# Designing a minibinder for dynein light chain

The target is an avian dynein light chain.

Target sequence: MGDQKAVIKDTDMSEEMQQEAVDCAILALEKYNVEKEIAALIKREFEKKYSPTWHCIVGRKFGSYVSHETKHFIFFLVRGVNILLFKAG

Starting binder sequence: DEELEIEIEVLDKNGKRLFHAVVKGVPRNGSFAFAFPSADSDETYEGEVTIDGNTITVEISNENGTKRYRFSIPPKAKKVKLIIPVPFLQ

This is the structural model for those sequences.
Amino acid sequence: MGDQKAVIKDTDMSEEMQQEAVDCAILALEKYNVEKEIAALIKREFEKKYSPTWHCIVGRKFGSYVSHETKHFIFFLVRGVNILLFKAG
Amino acid sequence: DEELEIEIEVLDKNGKRLFHAVVKGVPRNGSFAFAFPSADSDETYEGEVTIDGNTITVEISNENGTKRYRFSIPPKAKKVKLIIPVPFLQ
């Protein structure tokens, strides 16, 4: 099953940061089957690379509005899972 | 199916907002998960919202365990606001 394509739905991140988010999500999906563990891994990896404070929402079907730091927001779909990752706080 | 808009706010003991989102288009048999930081440490809290008809269950977890919050909502509700205190910070 070579379903590795990500669909970026909305973002204000640089292209480099977008690629990092997608790569991180693929790693999390390979490691975990539970959505809350996937969300936690992505959030922690981004905090290691880009400093605190990151939040992550994972689900099959949702849209969202969040307050976020400029240039630190991405909403994307990969392997049937929607992921919203953003810096706030 | 009918969809819900769920505003969720997680607060620490001092009223500081640790997580806030308005999550839209969630089916009445759907779910979503989230992760957010602790106020005081590098610790990650994990959350999950599960909707089953007129009941919304929110679970918040960290290394010390899981706390569950259950909300009954009106059958015709389309928007809900949930305010969750952090269960493991006093």
């Amino acid at each position: 099953m070579g379903d590795q394509k990500a669909v970026i739905k909305d973002t204000d991140m640089s292209e480099e940061m977008q690629q990092e988010a997608v790569d991180c999500a693929i790693l999390a999906l390979e490691k975990y089957n539970v959505e809350k563990e996937i969300a936690a891994l992505i959030k922690r990896e981004f905090e290691k690379k880009y400093s605190p404070t990151w939040h992550c929402i994972v689900g099959r079907k949702f849209g969202s509005y969040v307050s976020h730091e400029t240039k630190h927001f991405i909403f994307f779909l990969v392997r049937g899972v929607n992921i919203l990752l953003f810096k706030a706080g | 199916d009918e969809e819900l808009e769920i505003e969720i706010e997680v607060l620490d003991k001092n009223g500081k907002r640790l997580f806030h989102a308005v999550v839209k288009g969630v089916p009445r048999n759907g779910s979503f998960a989230f992760a957010f930081p602790s106020a005081d440490s590098d610790e990650t809290y994990e959350g999950e919202v599960t909707i089953d008809g007129n009941t919304i269950t929110v679970e918040i977890s960290n290394e010390n365990g899981t706390k569950r919050y259950r909300f009954s909502i009106p059958p015709k509700a389309k928007k809900v606001k949930l305010i969750i205190p952090v269960p493991f910070l006093q």

Every structure and binding outcome described here is a computational prediction, not a measurement.

## The binder's second and third strands

Q: The starting binder is the first reference. Its F19 rests on target H55 and I57, and its F34 on I57. Its A35 sits against target A39 and A40 and forms a backbone hydrogen bond with C56. Is F19->L/F34->L/A35->V predicted to be a better binder, a worse one, or equivalent?

A: Much worse, so the reference stands. No reliable complex emerges. Leucine may cover the target strand less well than phenylalanine, or valine may crowd the helix, but these effects cannot be separated.

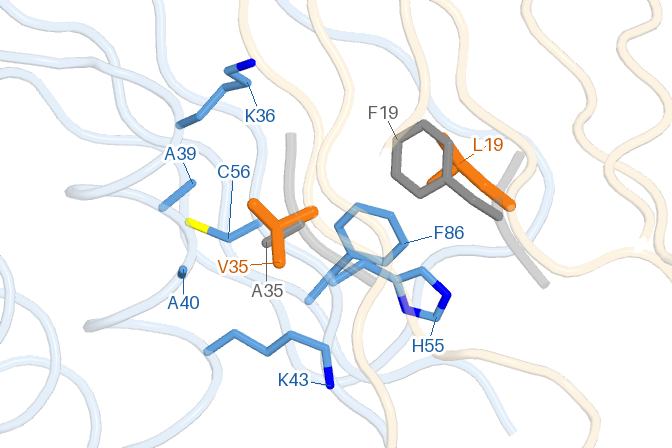
Binder changes A35->V and F19->L near target A39, A40, H55 and C56, with old side chains gray, new ones orange and target residues blue. Only one of the repeated predictions is pictured each time, with dashes for its possible hydrogen bonds; only those that persist from model to model count as bonds in the text.

Q: Binder K24 pairs its backbone with target G63, F34 contacts target I57, and S61 grazes target K36. What is the expected affinity change for K24->R/F34->Y/S61->E?

A: A large decrease, and the candidate is dropped. R24 and Y34 keep the old contacts, while binder E61 and E59 gain salt bridges to target K36. Binder E48, however, now lies near target E35. That repulsion may contribute, though the contacts do not fully explain the loss.

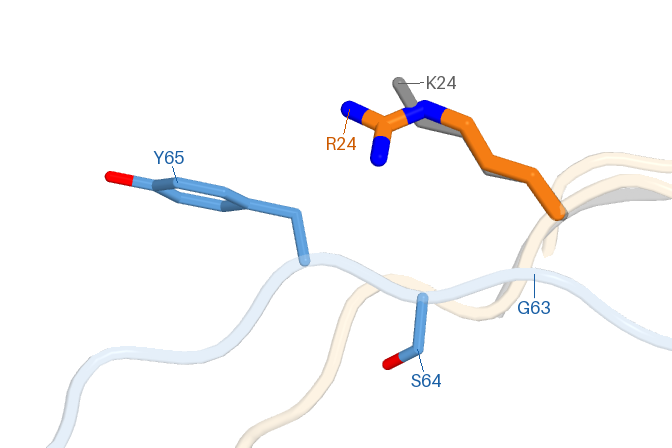
Binder K24->R beside target G63, S64 and Y65.

Q: Binder A21 brushes target I57, Y65 and V66, and K24 pairs with target G63. Binder T44 lies against target A40, K43 and R44, hydrogen bonding to K43. Does A21->L/K24->Y/T44->N reduce predicted affinity?

A: Yes, it seems to fall sharply, and the reference stays. Y24 spreads over target G63, S64 and Y65, but N44 keeps only K43. L21 presses on target I57 while binder F19 loses both H55 and I57, suggesting that the larger leucine displaces a useful neighbor.

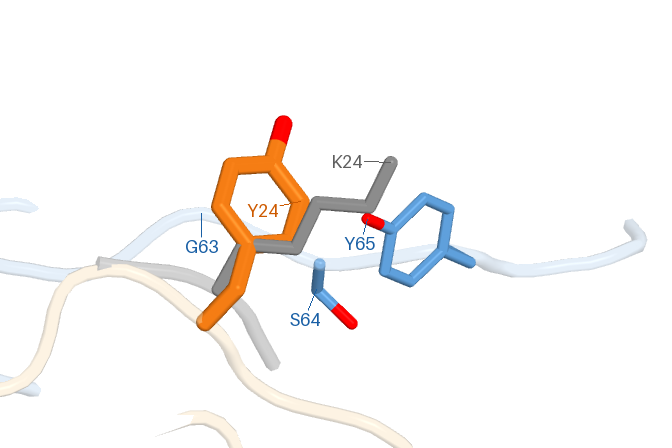
Binder K24->Y alongside target G63, S64 and Y65.

## Around the target helix

Q: Binder G25 skims target K61 and F62, P37 nestles against target K43, T53 and H55, and E46 lies on target K36 and A40. What is the predicted verdict on G25->W/P37->Y/E46->Q?

A: Unfavorable, with far weaker binding expected, so nothing is kept. W25 reaches target G63 and Q46 adds target E37, but Y37 merely grazes K43, and binder T44 loses its hydrogen bond there. Tyrosine probably cannot fit the niche that compact proline fills.

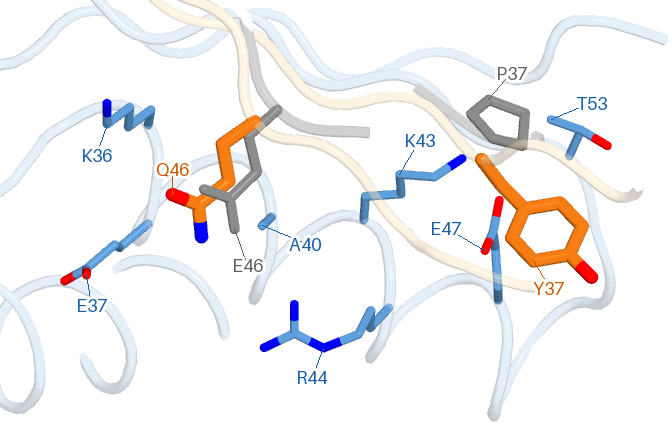
Binder E46->Q and P37->Y near target K36, E37, A40, K43 and T53.

Q: Binder L18 lightly touches target H55, F19 covers target H55 and I57, and E46 meets target K36 and A40. With L18->Y/F19->T/E46->W, does the modelled binder become less sticky?

A: Yes, far less, and the reference holds. The prediction finds no dependable binding position. This is another candidate without the F19 ring, which hints that the ring matters, although bulky tryptophan against the helix could also be responsible.

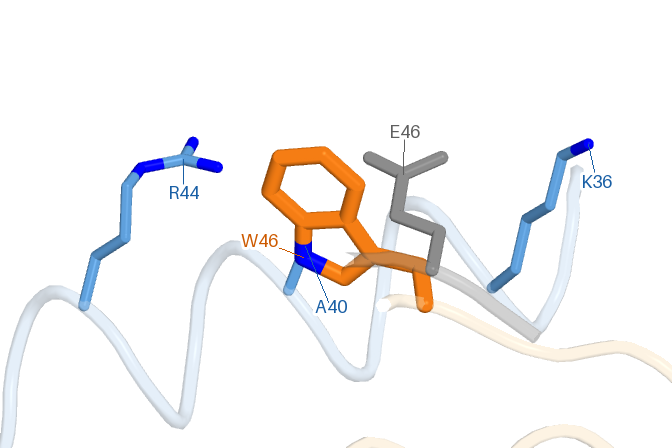
Binder E46->W beside target K36, A40 and R44.

## Along target R60 to Y65

Q: Binder V22 pairs its backbone with target Y65, V26 only skims target K61 and F62, and R68 has no lasting target contact. What is the predicted binding outcome of V22->I/V26->I/R68->T?

A: An improvement, and this candidate becomes the reference. I22 keeps the pairing, packs against Y65 and adds a hydrogen bond from its backbone to target S64. I26 settles on F62, binder P27 leaves K61, and T68 stays clear of the target. Isoleucine keeps valine's strand-friendly branching while reaching farther, which plausibly suits these aromatic neighbors.

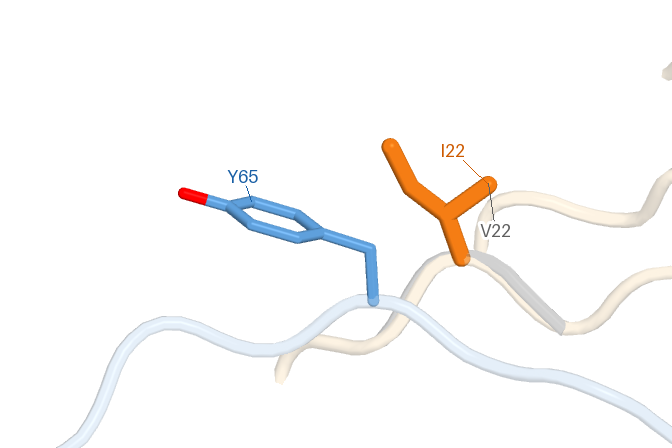
Binder V22->I next to target Y65.

Q: Binder G30, S41 and V86 all lie in loops, with no steady hold on the target. Is G30->Q/S41->G/V86->I predicted to be better, worse or equivalent?

A: Better, and all three changes carry forward. Q30 just brushes target R60 and K61, while G41 and I86 make no stable contact. The contacts do little to explain the gain, which may come from the binder's own loop conformations.

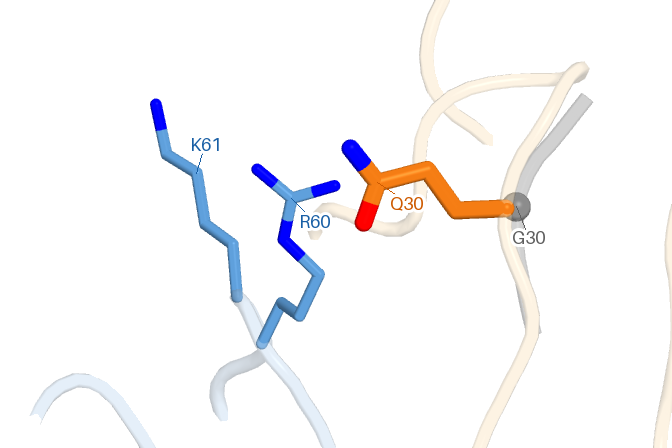
Binder G30->Q near target R60 and K61.

Q: Binder E3 now only grazes target K61. Binder A33 touches target E35 and K36 and pairs its backbone with V58, while E46 rests on target K36 and A40. What is the expected affinity change for E3->K/A33->G/E46->Q?

A: None to speak of, so the reference is retained. K3 puts a positive charge near target K61, and G33 keeps its backbone bond but loses alanine's packing. Q46 preserves the glutamate's contacts. New hydrogen bonds, from binder S31 and F32 to target E35 and from binder E48 to target K36, may offset the costs.

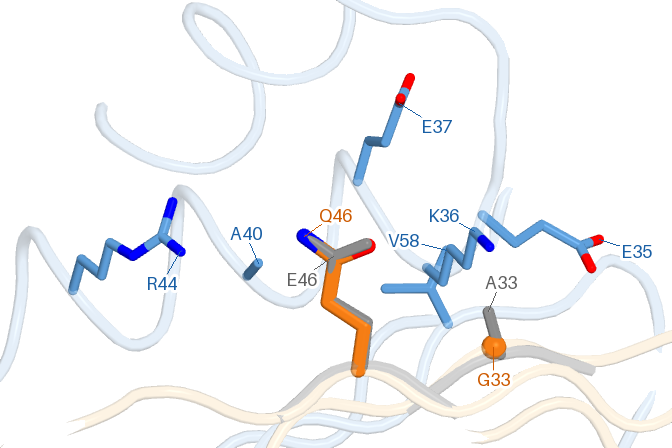
Binder A33->G and E46->Q near target E35, K36, A40 and V58.

Q: Binder E3 sits at the edge of target K61, I22 engages target S64 and Y65, and K24 pairs with and leans on target G63. Does E3->K/I22->Y/K24->M reduce predicted affinity?

A: Yes, it seems to decrease, and the changes are discarded. K3 makes no steady contact, Y22 keeps isoleucine's partners, and M24 extends to target S64 and Y65. Binder Q30 gains target K61, but I26 loses F62, and that lost hydrophobic contact may outweigh the additions.

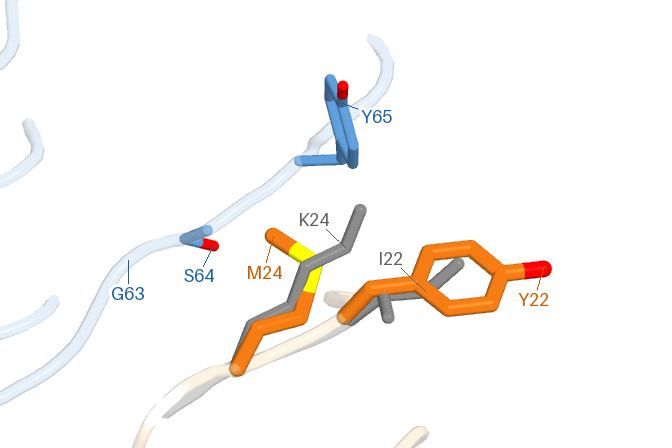
Binder I22->Y and K24->M along target G63, S64 and Y65.

## The target's helix and adjoining strands

Q: Binder H20 skims target V66 and F86, and F36 skims target K43, W54 and H55. Binder T44 touches target A40 and hydrogen bonds to K43 and R44. What is the predicted verdict on H20->I/F36->H/T44->V?

A: Strongly unfavorable for binding, so the reference remains. No convincing complex forms. Valine has threonine's shape without its hydroxyl, so lost hydrogen bonding may contribute. Polar histidine at position 36 could also unsettle the binder's strand.

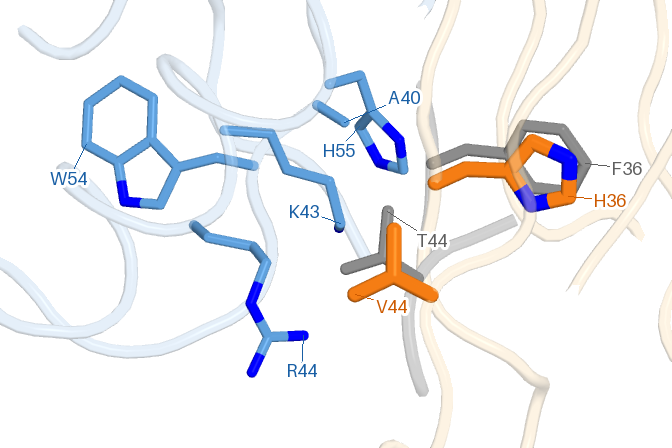
Binder T44->V and F36->H near target A40, K43, R44, W54 and H55.

Q: Binder Q30 brushes target R60 and K61. Binder A35 fits against target A39, A40 and K43 while pairing with C56, and E46 contacts target K36 and A40. With Q30->T/A35->V/E46->R, does the modelled binder become less sticky?

A: Yes, much less, and none of it is kept. T30 contacts target K61, and V35 adds packing on C56. R46 forms a salt bridge with target E37 but leaves A40 and approaches positively charged R44. Meanwhile the strand pairing slips by one residue: binder I22 now pairs with target V66, and binder K24 with S64. Extra bulk at position 35 may be pushing the binder out of register.

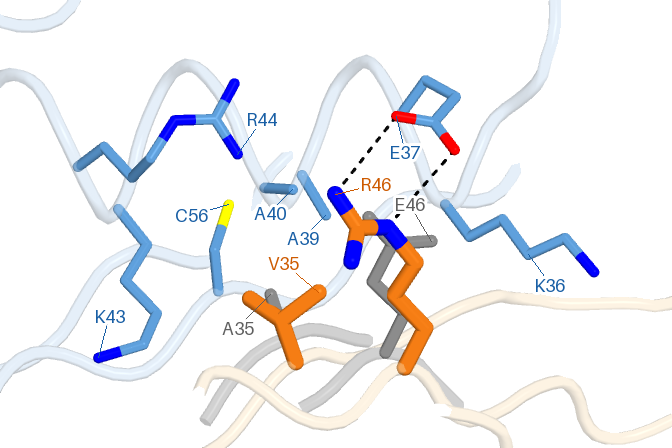
Binder A35->V and E46->R near target K36, E37, A39, A40, K43, R44 and C56.

Q: Binder A33 lies against target E35 and K36 and pairs with V58, while binder G47 and E59 barely reach target K36. What is the predicted binding outcome of A33->K/G47->E/E59->W?

A: A large reduction, leaving the reference in place. The binder has no trustworthy placement. A long lysine may not fit where alanine meets the helix, though either accompanying change could share the blame.

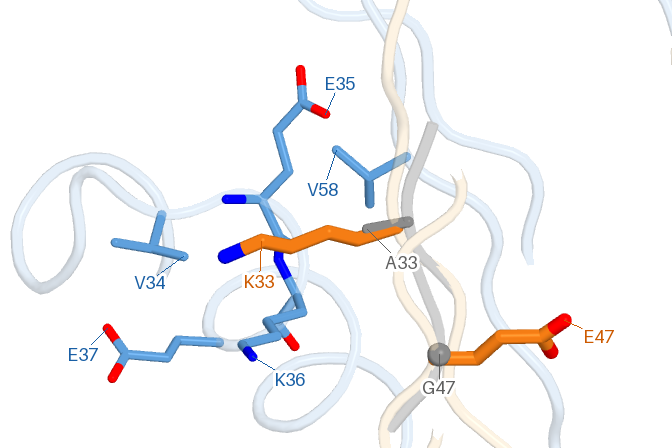
Binder A33->K and G47->E, superimposed on the reference's pose, near target E35, K36, E37 and V58.

Q: Binder V23 packs against target F62. Binder F32 lightly touches target E35, I57, V58 and G59, and F36 does likewise with target K43, W54 and H55. Is V23->E/F32->L/F36->I predicted to be better, worse or equivalent?

A: Far worse, and it is set aside. No credible bound arrangement appears. Burying a charge against F62 would be costly, and removing two aromatic rings may also weaken the binder's third strand.

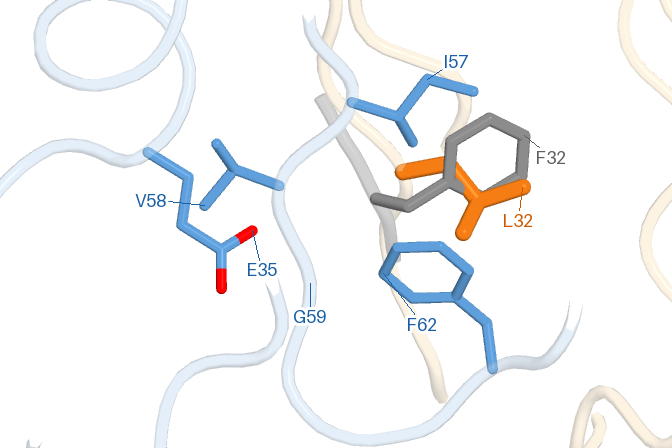
Binder F32->L, superimposed on the reference's pose, near target E35, I57, V58, G59 and F62.

Q: Binder H20 grazes target V66 and F86, K24 holds target G63, and P37 sits against target K43, T53 and H55. What is the expected affinity change for H20->R/K24->V/P37->E?

A: A steep decrease, so the reference is unchanged. R20 barely meets target V66, and V24 adds target Y65. E37 forms a salt bridge with target K43 but approaches negatively charged E47 and gives up proline's packing. Binder T44 loses its hydrogen bond to K43, and I26 loses F62. As with tyrosine at position 37, the proline's fit seems hard to replace.

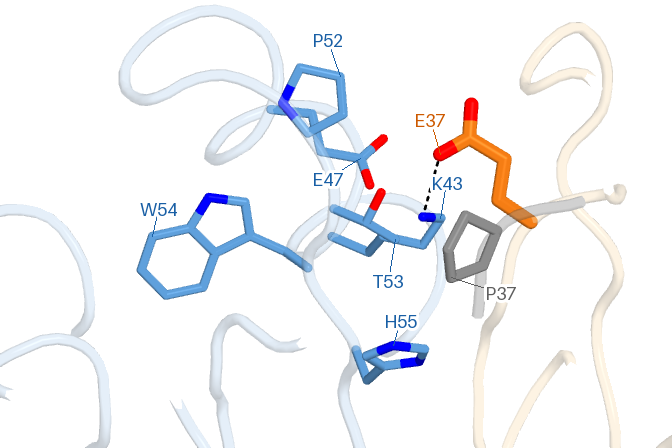
Binder P37->E near target K43, E47, T53 and H55.

## The G63 strand and the K36 end of the helix

Q: Binder K24 pairs with target G63, A33 meets target E35, K36 and V58, and T44 hydrogen bonds to target K43 and R44 beside A40. Does K24->R/A33->M/T44->A reduce predicted affinity?

A: Yes, it seems to drop greatly, and the candidate is rejected. Its position on the target is uncertain. Methionine, like lysine, may be too long for position 33, and alanine at 44 cannot supply threonine's side-chain hydrogen bonds.

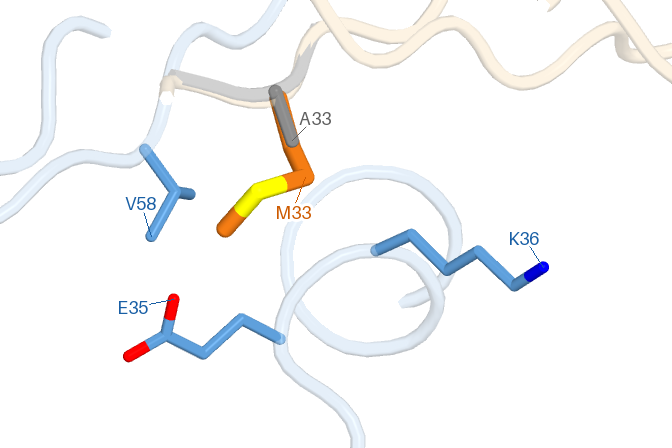
Binder A33->M beside target E35, K36 and V58.

Q: Binder K24 rests on and pairs with target G63, E46 lies on target K36 and A40, and K67 has no lasting target contact. What is the predicted verdict on K24->W/E46->L/K67->E?

A: Favorable: modelled binding improves, and this becomes the reference. W24 keeps the backbone bond and covers target G63, S64 and Y65. L46 retains K36 and A40, while E67 stays off the target. Leucine plausibly suits A40 and the hydrocarbon stem of K36, and tryptophan offers the strand a broad, flat face. Yet tyrosine and methionine reached the same residues in poorer candidates, so coverage alone cannot explain the gain.

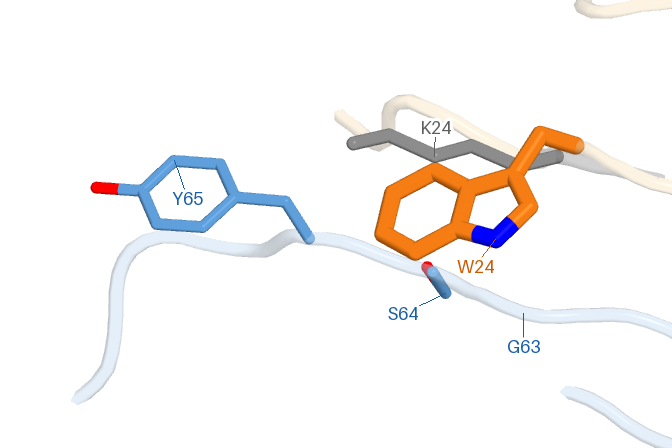
Binder K24->W over target G63, S64 and Y65.

## What the target asks of a binder

This last reference is the best design overall, predicted to bind far better than the start, with a confidently modelled interface. It carries V22->I/V26->I/R68->T, G30->Q/S41->G/V86->I and K24->W/E46->L/K67->E.

Final binder sequence: DEELEIEIEVLDKNGKRLFHAIVWGIPRNQSFAFAFPSADGDETYLGEVTIDGNTITVEISNENGTETYRFSIPPKAKKVKLIIPIPFLQ

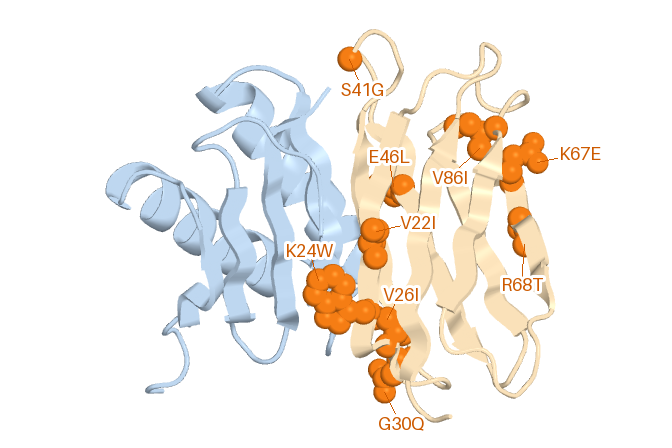
The final complex, with the target pale blue, the binder pale orange and side chains that differ from the start shown as orange spheres.

Changes were always made in groups, so preferences at single positions are inferences. The predictions favor keeping the backbone pairing in register: binder 22 and 24 with target Y65 and G63, and binder 33 and 35 with target V58 and C56.

Around that pairing, they favor hydrophobic side chains. Binder I22 and W24 cover the target strand from G63 to Y65, V23 and I26 meet target F62, and phenylalanines at 19, 34 and 36 cover target H55 and I57. At the rim, binder E3 offers a complementary charge to target K61.

Against the target helix, the predictions favor small residues at binder 33 and 35, proline at 37, threonine's hydroxyl at 44 for target K43, and leucine at 46 for target K36 and A40.

They argue against enlarging binder 33 or 35, replacing P37 or T44, removing the phenylalanines, or placing a charge against target F62. New salt bridges are no remedy in themselves: candidates that gain them while bringing like charges together or losing packing are predicted to bind much more weakly.